Engineer: The target is a bacterial VOC domain-containing protein: MIKEIVYELDPNHIGIIIPCEIKNKIEKDSGNFFVEDKIQGVSVCFVWDESMNIFKEYITQEGRAKNYKLGYNHICFDIDTHHEMRKLHKKILKSRLGVRLTLPEPSPTKQCNIVTFYKILGLGIVEFNILD

The starting design is a 66-residue minibinder: SKEELRQRIIFNLFALFQFLIALKGRDKANSEELIEQIEDFAKVAKENGLDVESILQEVKEKLAAS

In silico complex, binder last:
Amino acid sequence: MIKEIVYELDPNHIGIIIPCEIKNKIEKDSGNFFVEDKIQGVSVCFVWDESMNIFKEYITQEGRAKNYKLGYNHICFDIDTHHEMRKLHKKILKSRLGVRLTLPEPSPTKQCNIVTFYKILGLGIVEFNILD
Amino acid sequence: SKEELRQRIIFNLFALFQFLIALKGRDKANSEELIEQIEDFAKVAKENGLDVESILQEVKEKLAAS
């Protein structure tokens, strides 16, 4: 099953849509700064969450995220190679359990390398970060 | 089952159309990738004896409600 395959991958982060007006509070509380994602037209800030043992990617509700709901948006998993990503892609489409939303593209952030987004039944929006 | 496949195709087409509309033509390569997937799932529906027009009407209604 696709869910079982995805859950065996190492998690990278969860994406969370926030109102633009709380950017300064997040910077103050975390000690980290927002960085512009010029491709998406948003600002992002990665903050480690000790209780969940994962990074939170705070994403401003602007640009391409203007119409996204506030709160949880997606989960990102690391995948070792483009080859493994191509294998997973074929399984997702053949199972008819999901679709690719974005072609693999370089990430504007230091947290990720090459990223691709899917919509997968039962998982929601899932990002894969291709490490090679 | 045939009904399970129908629901999966509706879910996938809804996601594809929703994202394609959100792009508003700003990314030609990604738009073409989305359109190719839409065409592939419509073909899958036909090959499995599903009523493609009924599926597309349901997707249209979900998009209007979203």

Where do they meet?

Analyst: Binder helices 1 and 2 lie against the target strand from Gly98 to Thr102, the flanking Ser95, Arg96, Leu97 and Leu103, and a patch from Lys119 to Leu121. All structures and effects here come from computation, not experiment. Each design edits the parent sequence, meaning the best binder so far.

Engineer: Leu16 in binder helix 1 rests against target Val99. What does Leu16Asp do?

Analyst: Predicted affinity falls sharply, and no reliable binding arrangement emerges. Burying a charge against a nonpolar valine is probably too costly.

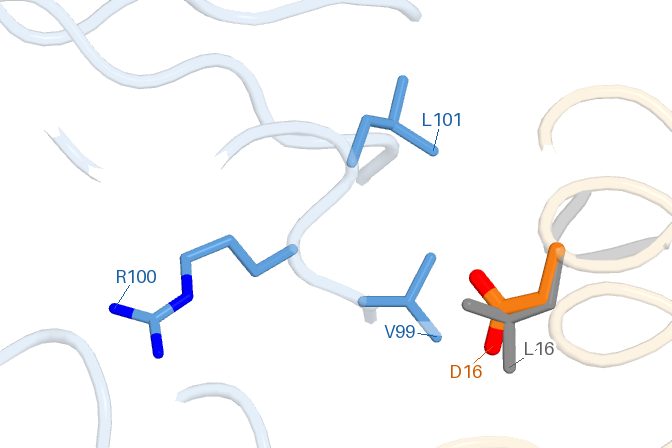
Leu16Asp is overlaid on the parent's pose near target Val99, with the old side chain gray, the new one orange and target residues blue. Throughout, dashed lines are the polar contacts of just the one model drawn; only those that persist from model to model count as bonds in the text.

Engineer: What about Asn12Gln, Ala29Pro and Glu33Thr together? Asn12 hydrogen-bonds to the target's Arg96 backbone and touches Gly98 and Val99. In helix 2, Ala29 grazes target Leu103, while Glu33 touches it and forms a salt bridge with Arg100.

Analyst: The calculation strongly disfavors the set, leaving the complex uncertain. Glutamine may overreach, proline may disturb the helix, and threonine cannot form the salt bridge, but their effects are inseparable here.

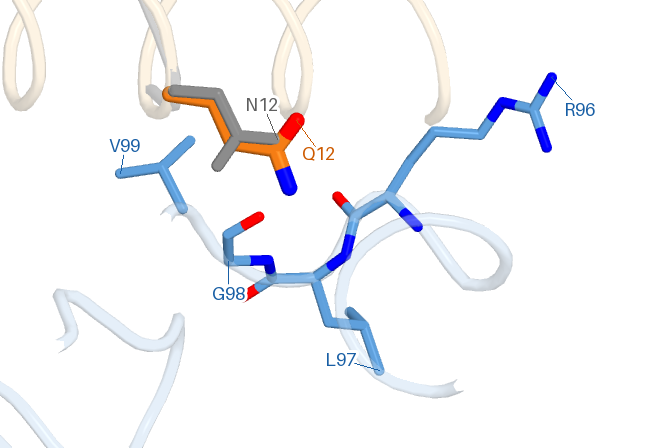
Asn12Gln is overlaid on the parent's pose beside target Arg96, Gly98 and Val99.

Engineer: Asn30 in helix 2 hydrogen-bonds to the backbone of target Leu101 and Leu103 and touches Thr102. How does Asn30Leu fare?

Analyst: It scores far below the parent, with no dependable placement. Leucine is similar in size but lacks the amide, so it likely leaves those backbone groups unsatisfied.

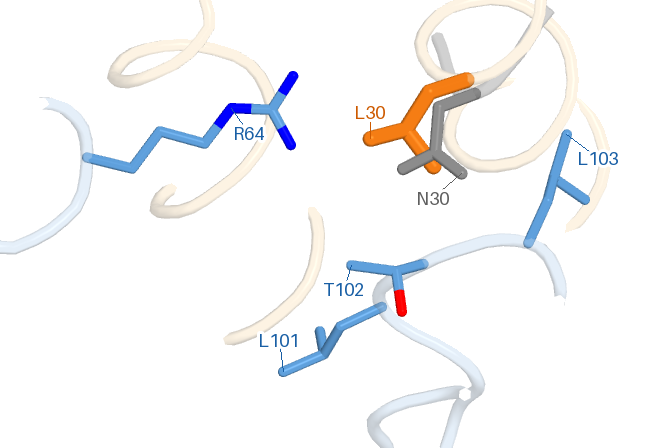
Asn30Leu is shown with target Leu101, Thr102 and Leu103.

Engineer: And Asn12Thr alone, where helix 1 bonds to the target's Arg96 backbone?

Analyst: Predicted binding is much weaker, and the binder's position is unresolved. Threonine is polar, but its short, branched side chain probably cannot reproduce asparagine's hydrogen bond.

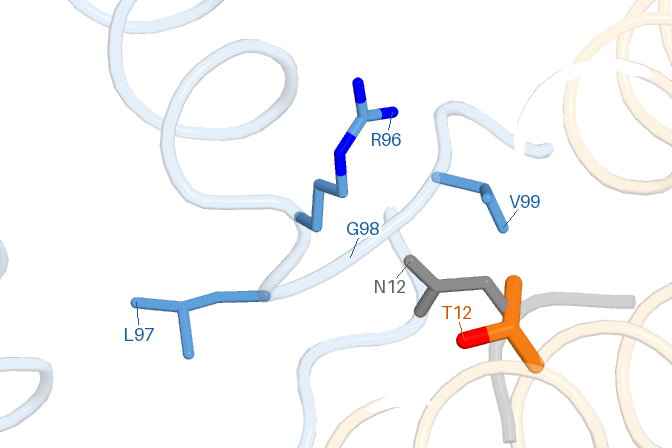
Asn12Thr is shown with target Arg96, Gly98 and Val99.

Engineer: Consider Arg8Tyr, Ala15Ser and Phe41Tyr. In helix 1, Arg8 bonds to the target's Ser95 backbone and touches Arg96 and Leu97, while Ala15 meets Lys119. Phe41 in helix 2 lies against target Arg96 and Val99.

Analyst: Together they are predicted to impair binding severely, with no convincing complex. Each brings a hydroxyl that may need a partner, and tyrosine at position 8 adds a rigid ring, but no individual cause can be assigned.

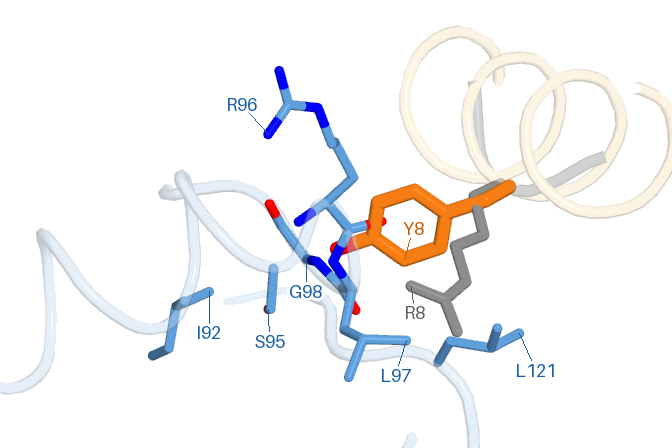
Arg8Tyr is overlaid on the parent's pose near target Ser95, Arg96 and Leu97.

Engineer: What if Phe41Tyr comes with Asp27Leu and Leu34Phe? Besides Phe41's contacts with target Arg96 and Val99, Asp27 in the binder's loop sits near the like-charged target Glu105, and Leu34 in helix 2 touches target Leu101.

Analyst: This design scores far below the parent and cannot be placed reliably. Larger side chains could crowd the strand, outweighing any relief of repulsion. Tyr41 appears in both combinations, but neither isolates it.

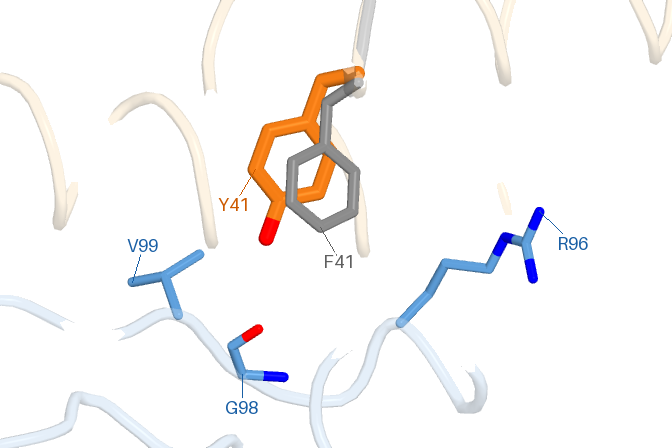
Phe41Tyr is overlaid on the parent's pose near target Arg96, Gly98 and Val99.

Engineer: How about Arg8Met, Leu16Tyr and Leu23Phe, all in helix 1? Arg8 contacts target Ser95, Arg96 and Leu97, Leu16 meets Val99, and Leu23 has no persistent target partner.

Analyst: Predicted affinity falls steeply, and no trustworthy arrangement remains. Tyrosine might be too bulky beside target Val99, though either other edit could contribute.

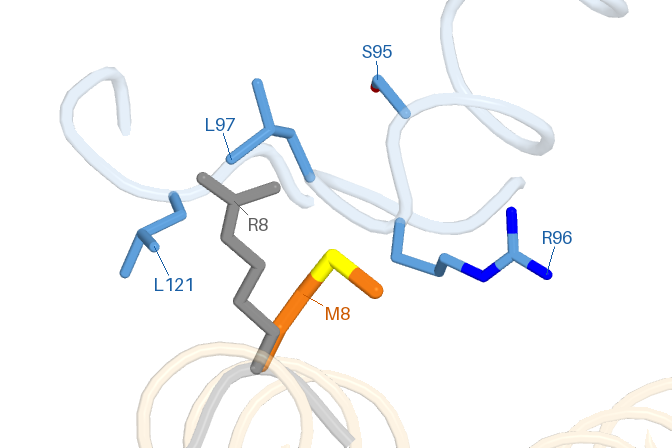
Arg8Met is overlaid on the parent's pose beside target Ser95, Arg96 and Leu97.

Engineer: What does Asn30His do where asparagine bonds to the backbone of target Leu101 and Leu103?

Analyst: It is strongly disfavored by the calculation. His30 touches target Thr102 and Leu103 and hydrogen-bonds to Glu105 and the Leu103 backbone, but misses Leu101. Binder Leu5 also loses target Arg96, and binder Gln37 stops packing against target Arg100. The ring may shift the binder, and the new bond apparently cannot compensate.

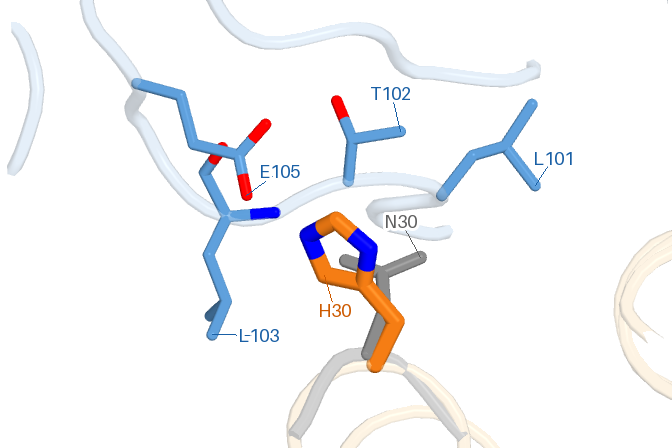
Asn30His is shown with target Leu101, Thr102, Leu103 and Glu105.

Engineer: And Asn30Ile, replacing the same backbone-bonding amide?

Analyst: Predicted binding is far weaker, without a credible placement. Like leucine, isoleucine offers the target backbone no side-chain hydrogen bond, which probably explains both results.

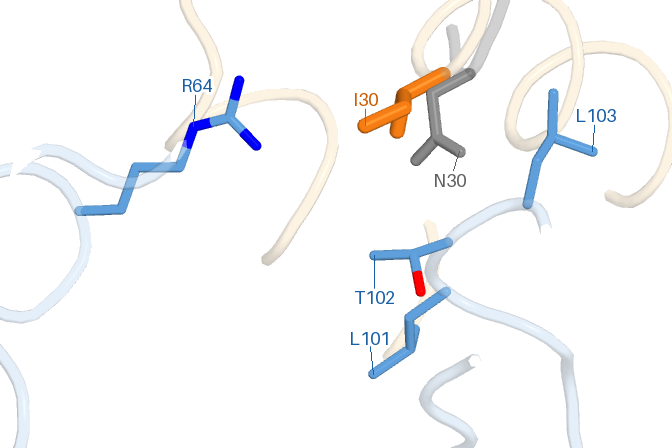
Asn30Ile is shown with target Leu101, Thr102 and Leu103.

Engineer: Gln37 in helix 2 lies against target Arg100 and hydrogen-bonds to its backbone. What happens with Gln37Leu?

Analyst: The design scores far below the parent, and its binding arrangement is uncertain. Leucine could supply packing but no hydrogen bond, suggesting that the amide matters here too.

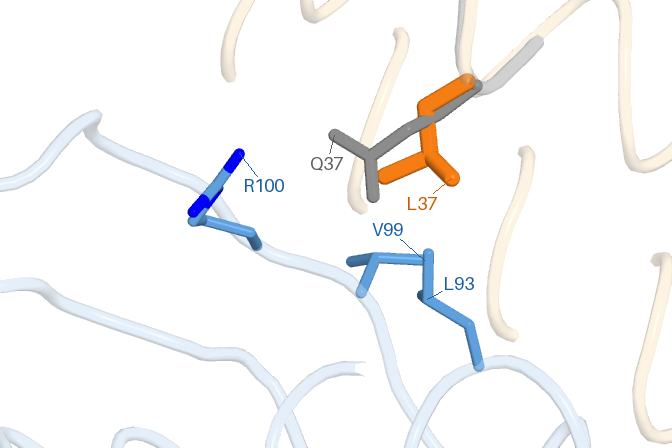
Gln37Leu is overlaid on the parent's pose near target Val99 and Arg100.

Engineer: Glu33 pairs with target Arg100 and touches Leu103. What about Glu33Asp?

Analyst: It is predicted to improve binding and joins the parent sequence. Asp33 keeps both interactions, although binder Leu5 loses target Arg96 and binder Asn30 loses its bond to target Leu103. A shorter side chain may hold the salt bridge with less flexibility, but the contacts do not explain the gain.

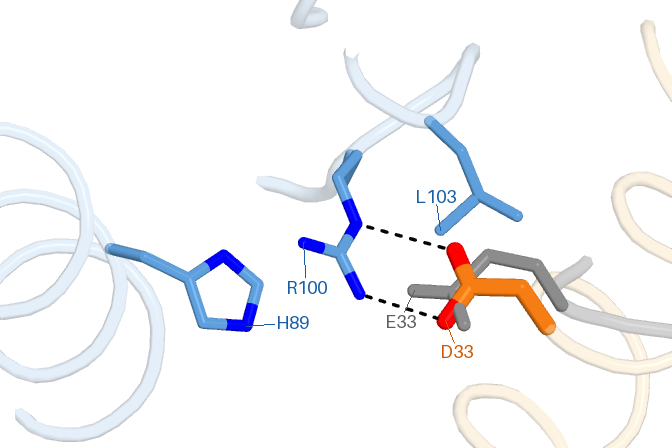
Glu33Asp is shown with target His89, Arg100 and Leu103.

Engineer: Arg8 now bonds to the target's Ser95 backbone and touches Arg96. What does Arg8Lys change?

Analyst: Predicted affinity is about the same, so the parent stays. Lys8 keeps the contact with target Arg96 and drops the hydrogen bond, while binder Leu5 regains Arg96. That bond seems dispensable.

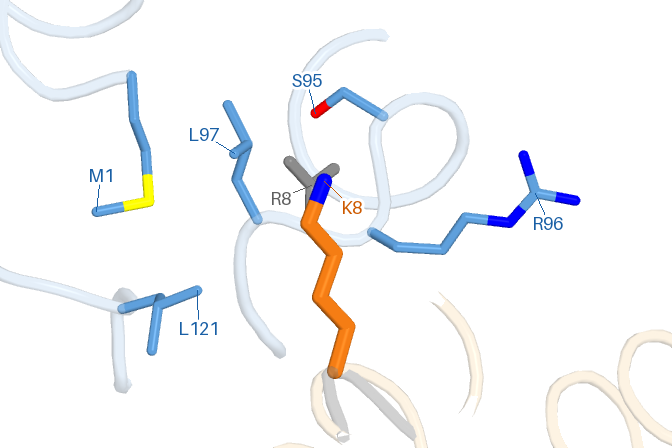
Arg8Lys is shown with target Ser95, Arg96 and Leu97.

Engineer: Leu34 sits against target Leu101. How does Leu34Glu fare?

Analyst: Predicted affinity falls heavily, with no well-defined complex. A carboxylate likely pays to shed water beside that leucine and gets little back.

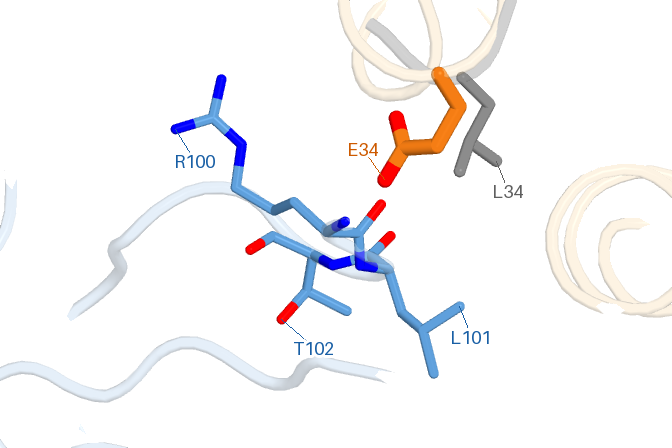
Leu34Glu is overlaid on the parent's pose near target Arg100, Leu101 and Thr102.

Engineer: Take Arg8Lys with Gln18Glu and Ala42Leu. Arg8 contacts target Ser95 and Arg96, while Gln18 in helix 1 and Ala42 in helix 2 have no lasting target contact.

Analyst: The calculation favors the combination, and all three edits enter the parent sequence. Lys8 touches target Arg96 and Leu97, while Glu18 and Leu42 still make no consistent contact. Arg8Lys alone is neutral, so the others probably contribute, perhaps through the binder's fold or charge. Their shares are unknown.

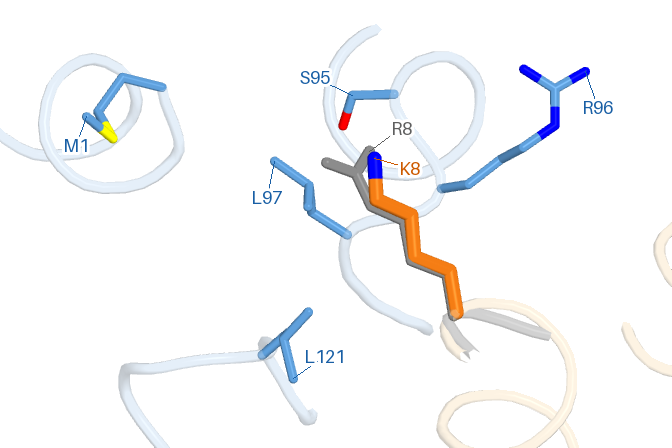
Arg8Lys is shown beside target Ser95, Arg96, Leu97 and Leu121.

Engineer: Phe19 in helix 1 covers target Leu101 and Thr102. What about Phe19Glu?

Analyst: It scores roughly level with the parent and is not kept. Glu19 touches only target Leu101, and binder Asn30 recovers its bond to the target's Leu103 backbone. The position may be exposed enough for the charge to stay in water.

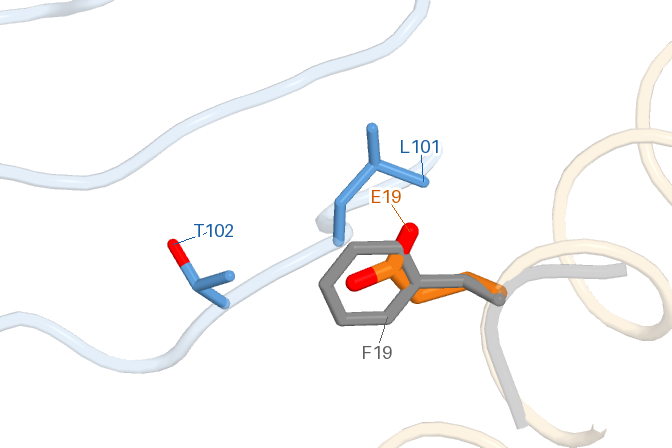
Phe19Glu is shown with target Leu101 and Thr102.

Engineer: Arg26 in the binder's loop is close to another positive charge, target Arg64. What does Arg26Met do?

Analyst: Predicted binding is essentially unchanged, and Arg26 stays. Met26 finds no regular target partner. The repulsion it removes is probably mild, perhaps screened by water.

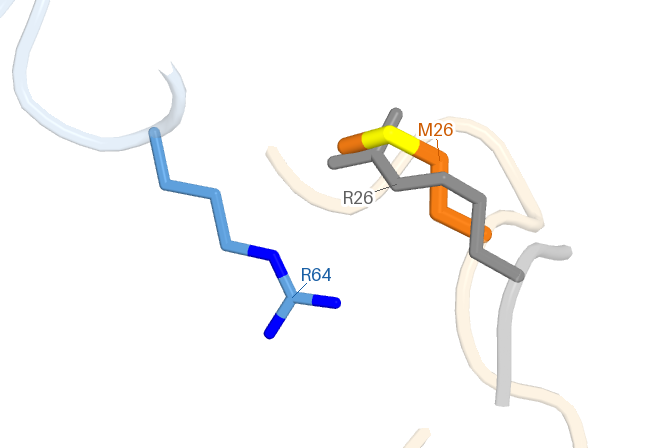
Arg26Met is shown with target Arg64.

Engineer: And Leu16Glu, where leucine meets target Val99?

Analyst: It is predicted to impair binding greatly, leaving the placement in doubt. Glutamate's extra length does not rescue what aspartate loses, which suggests that this contact needs a nonpolar side chain.

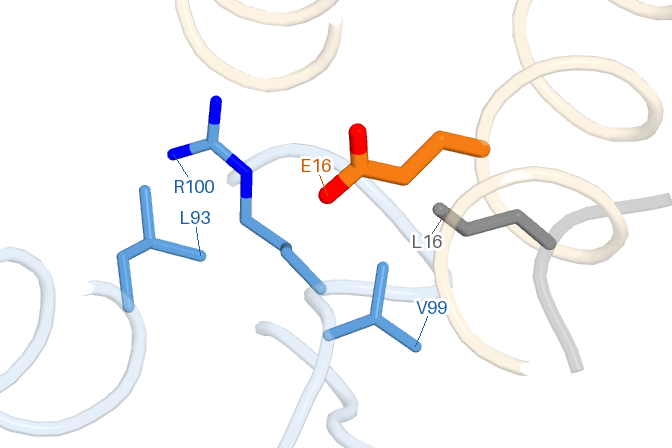
Leu16Glu is shown with target Leu93, Val99 and Arg100.

Engineer: Phe41 lies against target Arg96 and Val99. How does Phe41Asn fare?

Analyst: Predicted affinity rises substantially, and Asn41 joins the parent sequence. It only grazes those residues, but binder Asp40 gains a salt bridge with target Arg96, and binder Leu5 touches that arginine again. Binder Asn12 adds a hydrogen bond to the target's Gly98 backbone. Removing the ring plausibly lets the helices settle closer.

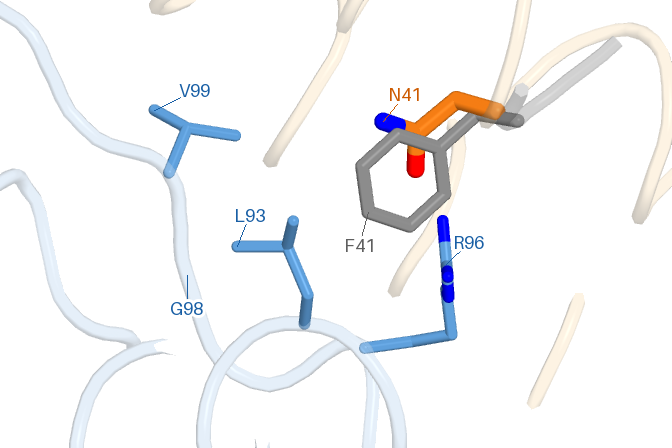
Phe41Asn is shown with target Arg96, Gly98 and Val99.

Engineer: Asn30 now hydrogen-bonds to the target's Leu101 backbone. What about Asn30Tyr?

Analyst: The design scores below the parent and is dropped. Tyr30 touches target Thr102, Leu103 and Glu105 and hydrogen-bonds to Glu105. Like every other replacement here, it lacks the Leu101 bond, which appears to matter more than these added contacts.

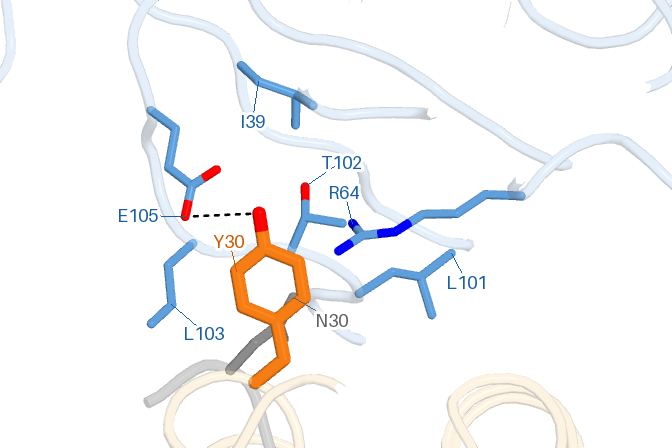
Asn30Tyr is shown with target Leu101, Thr102, Leu103 and Glu105.

Engineer: Which design is best overall?

Analyst: The one carrying Arg8Lys, Gln18Glu, Glu33Asp, Phe41Asn and Ala42Leu. Its interface is modelled confidently, and its predicted binding is far stronger than the starting design's: SKEELRQKIIFNLFALFEFLIALKGRDKANSEDLIEQIEDNLKVAKENGLDVESILQEVKEKLAAS

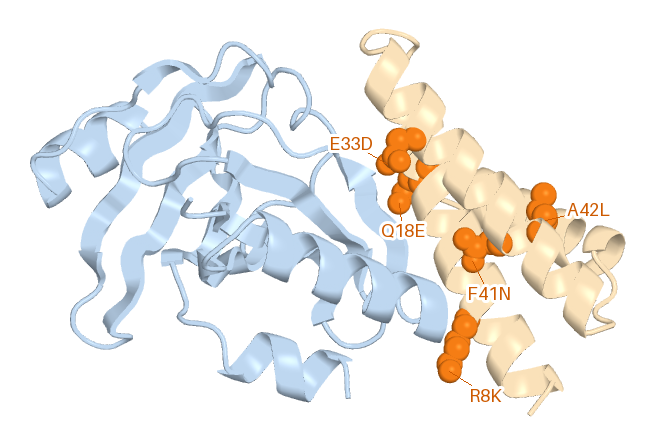
The final complex shows the target in pale blue, the binder in pale orange and side chains that differ from the start as orange spheres.

Engineer: What does this target want from a binder?

Analyst: The predictions favor amide side chains that hydrogen-bond along its backbone: binder Asn12 to target Arg96 and Gly98, Gln37 to Arg100, and Asn30 to Leu101. They also favor nonpolar packing, with binder Leu16 against target Val99 and Leu34 against Leu101. Acidic residues complement the target's arginines, binder Asp33 pairing with Arg100 and Asp40 with Arg96, and the small, polar Asn41 is preferred to phenylalanine.

Binder Phe11 and Ala15 cover the target's Lys119 patch, though neither is edited alone. Binder positions 8, 19 and 26 tolerate the single edits tried. The predictions argue against acids at binder positions 16 and 34, against replacing the backbone-bonding amides, and against trading the bond to target Leu101 for a ring that reaches Glu105.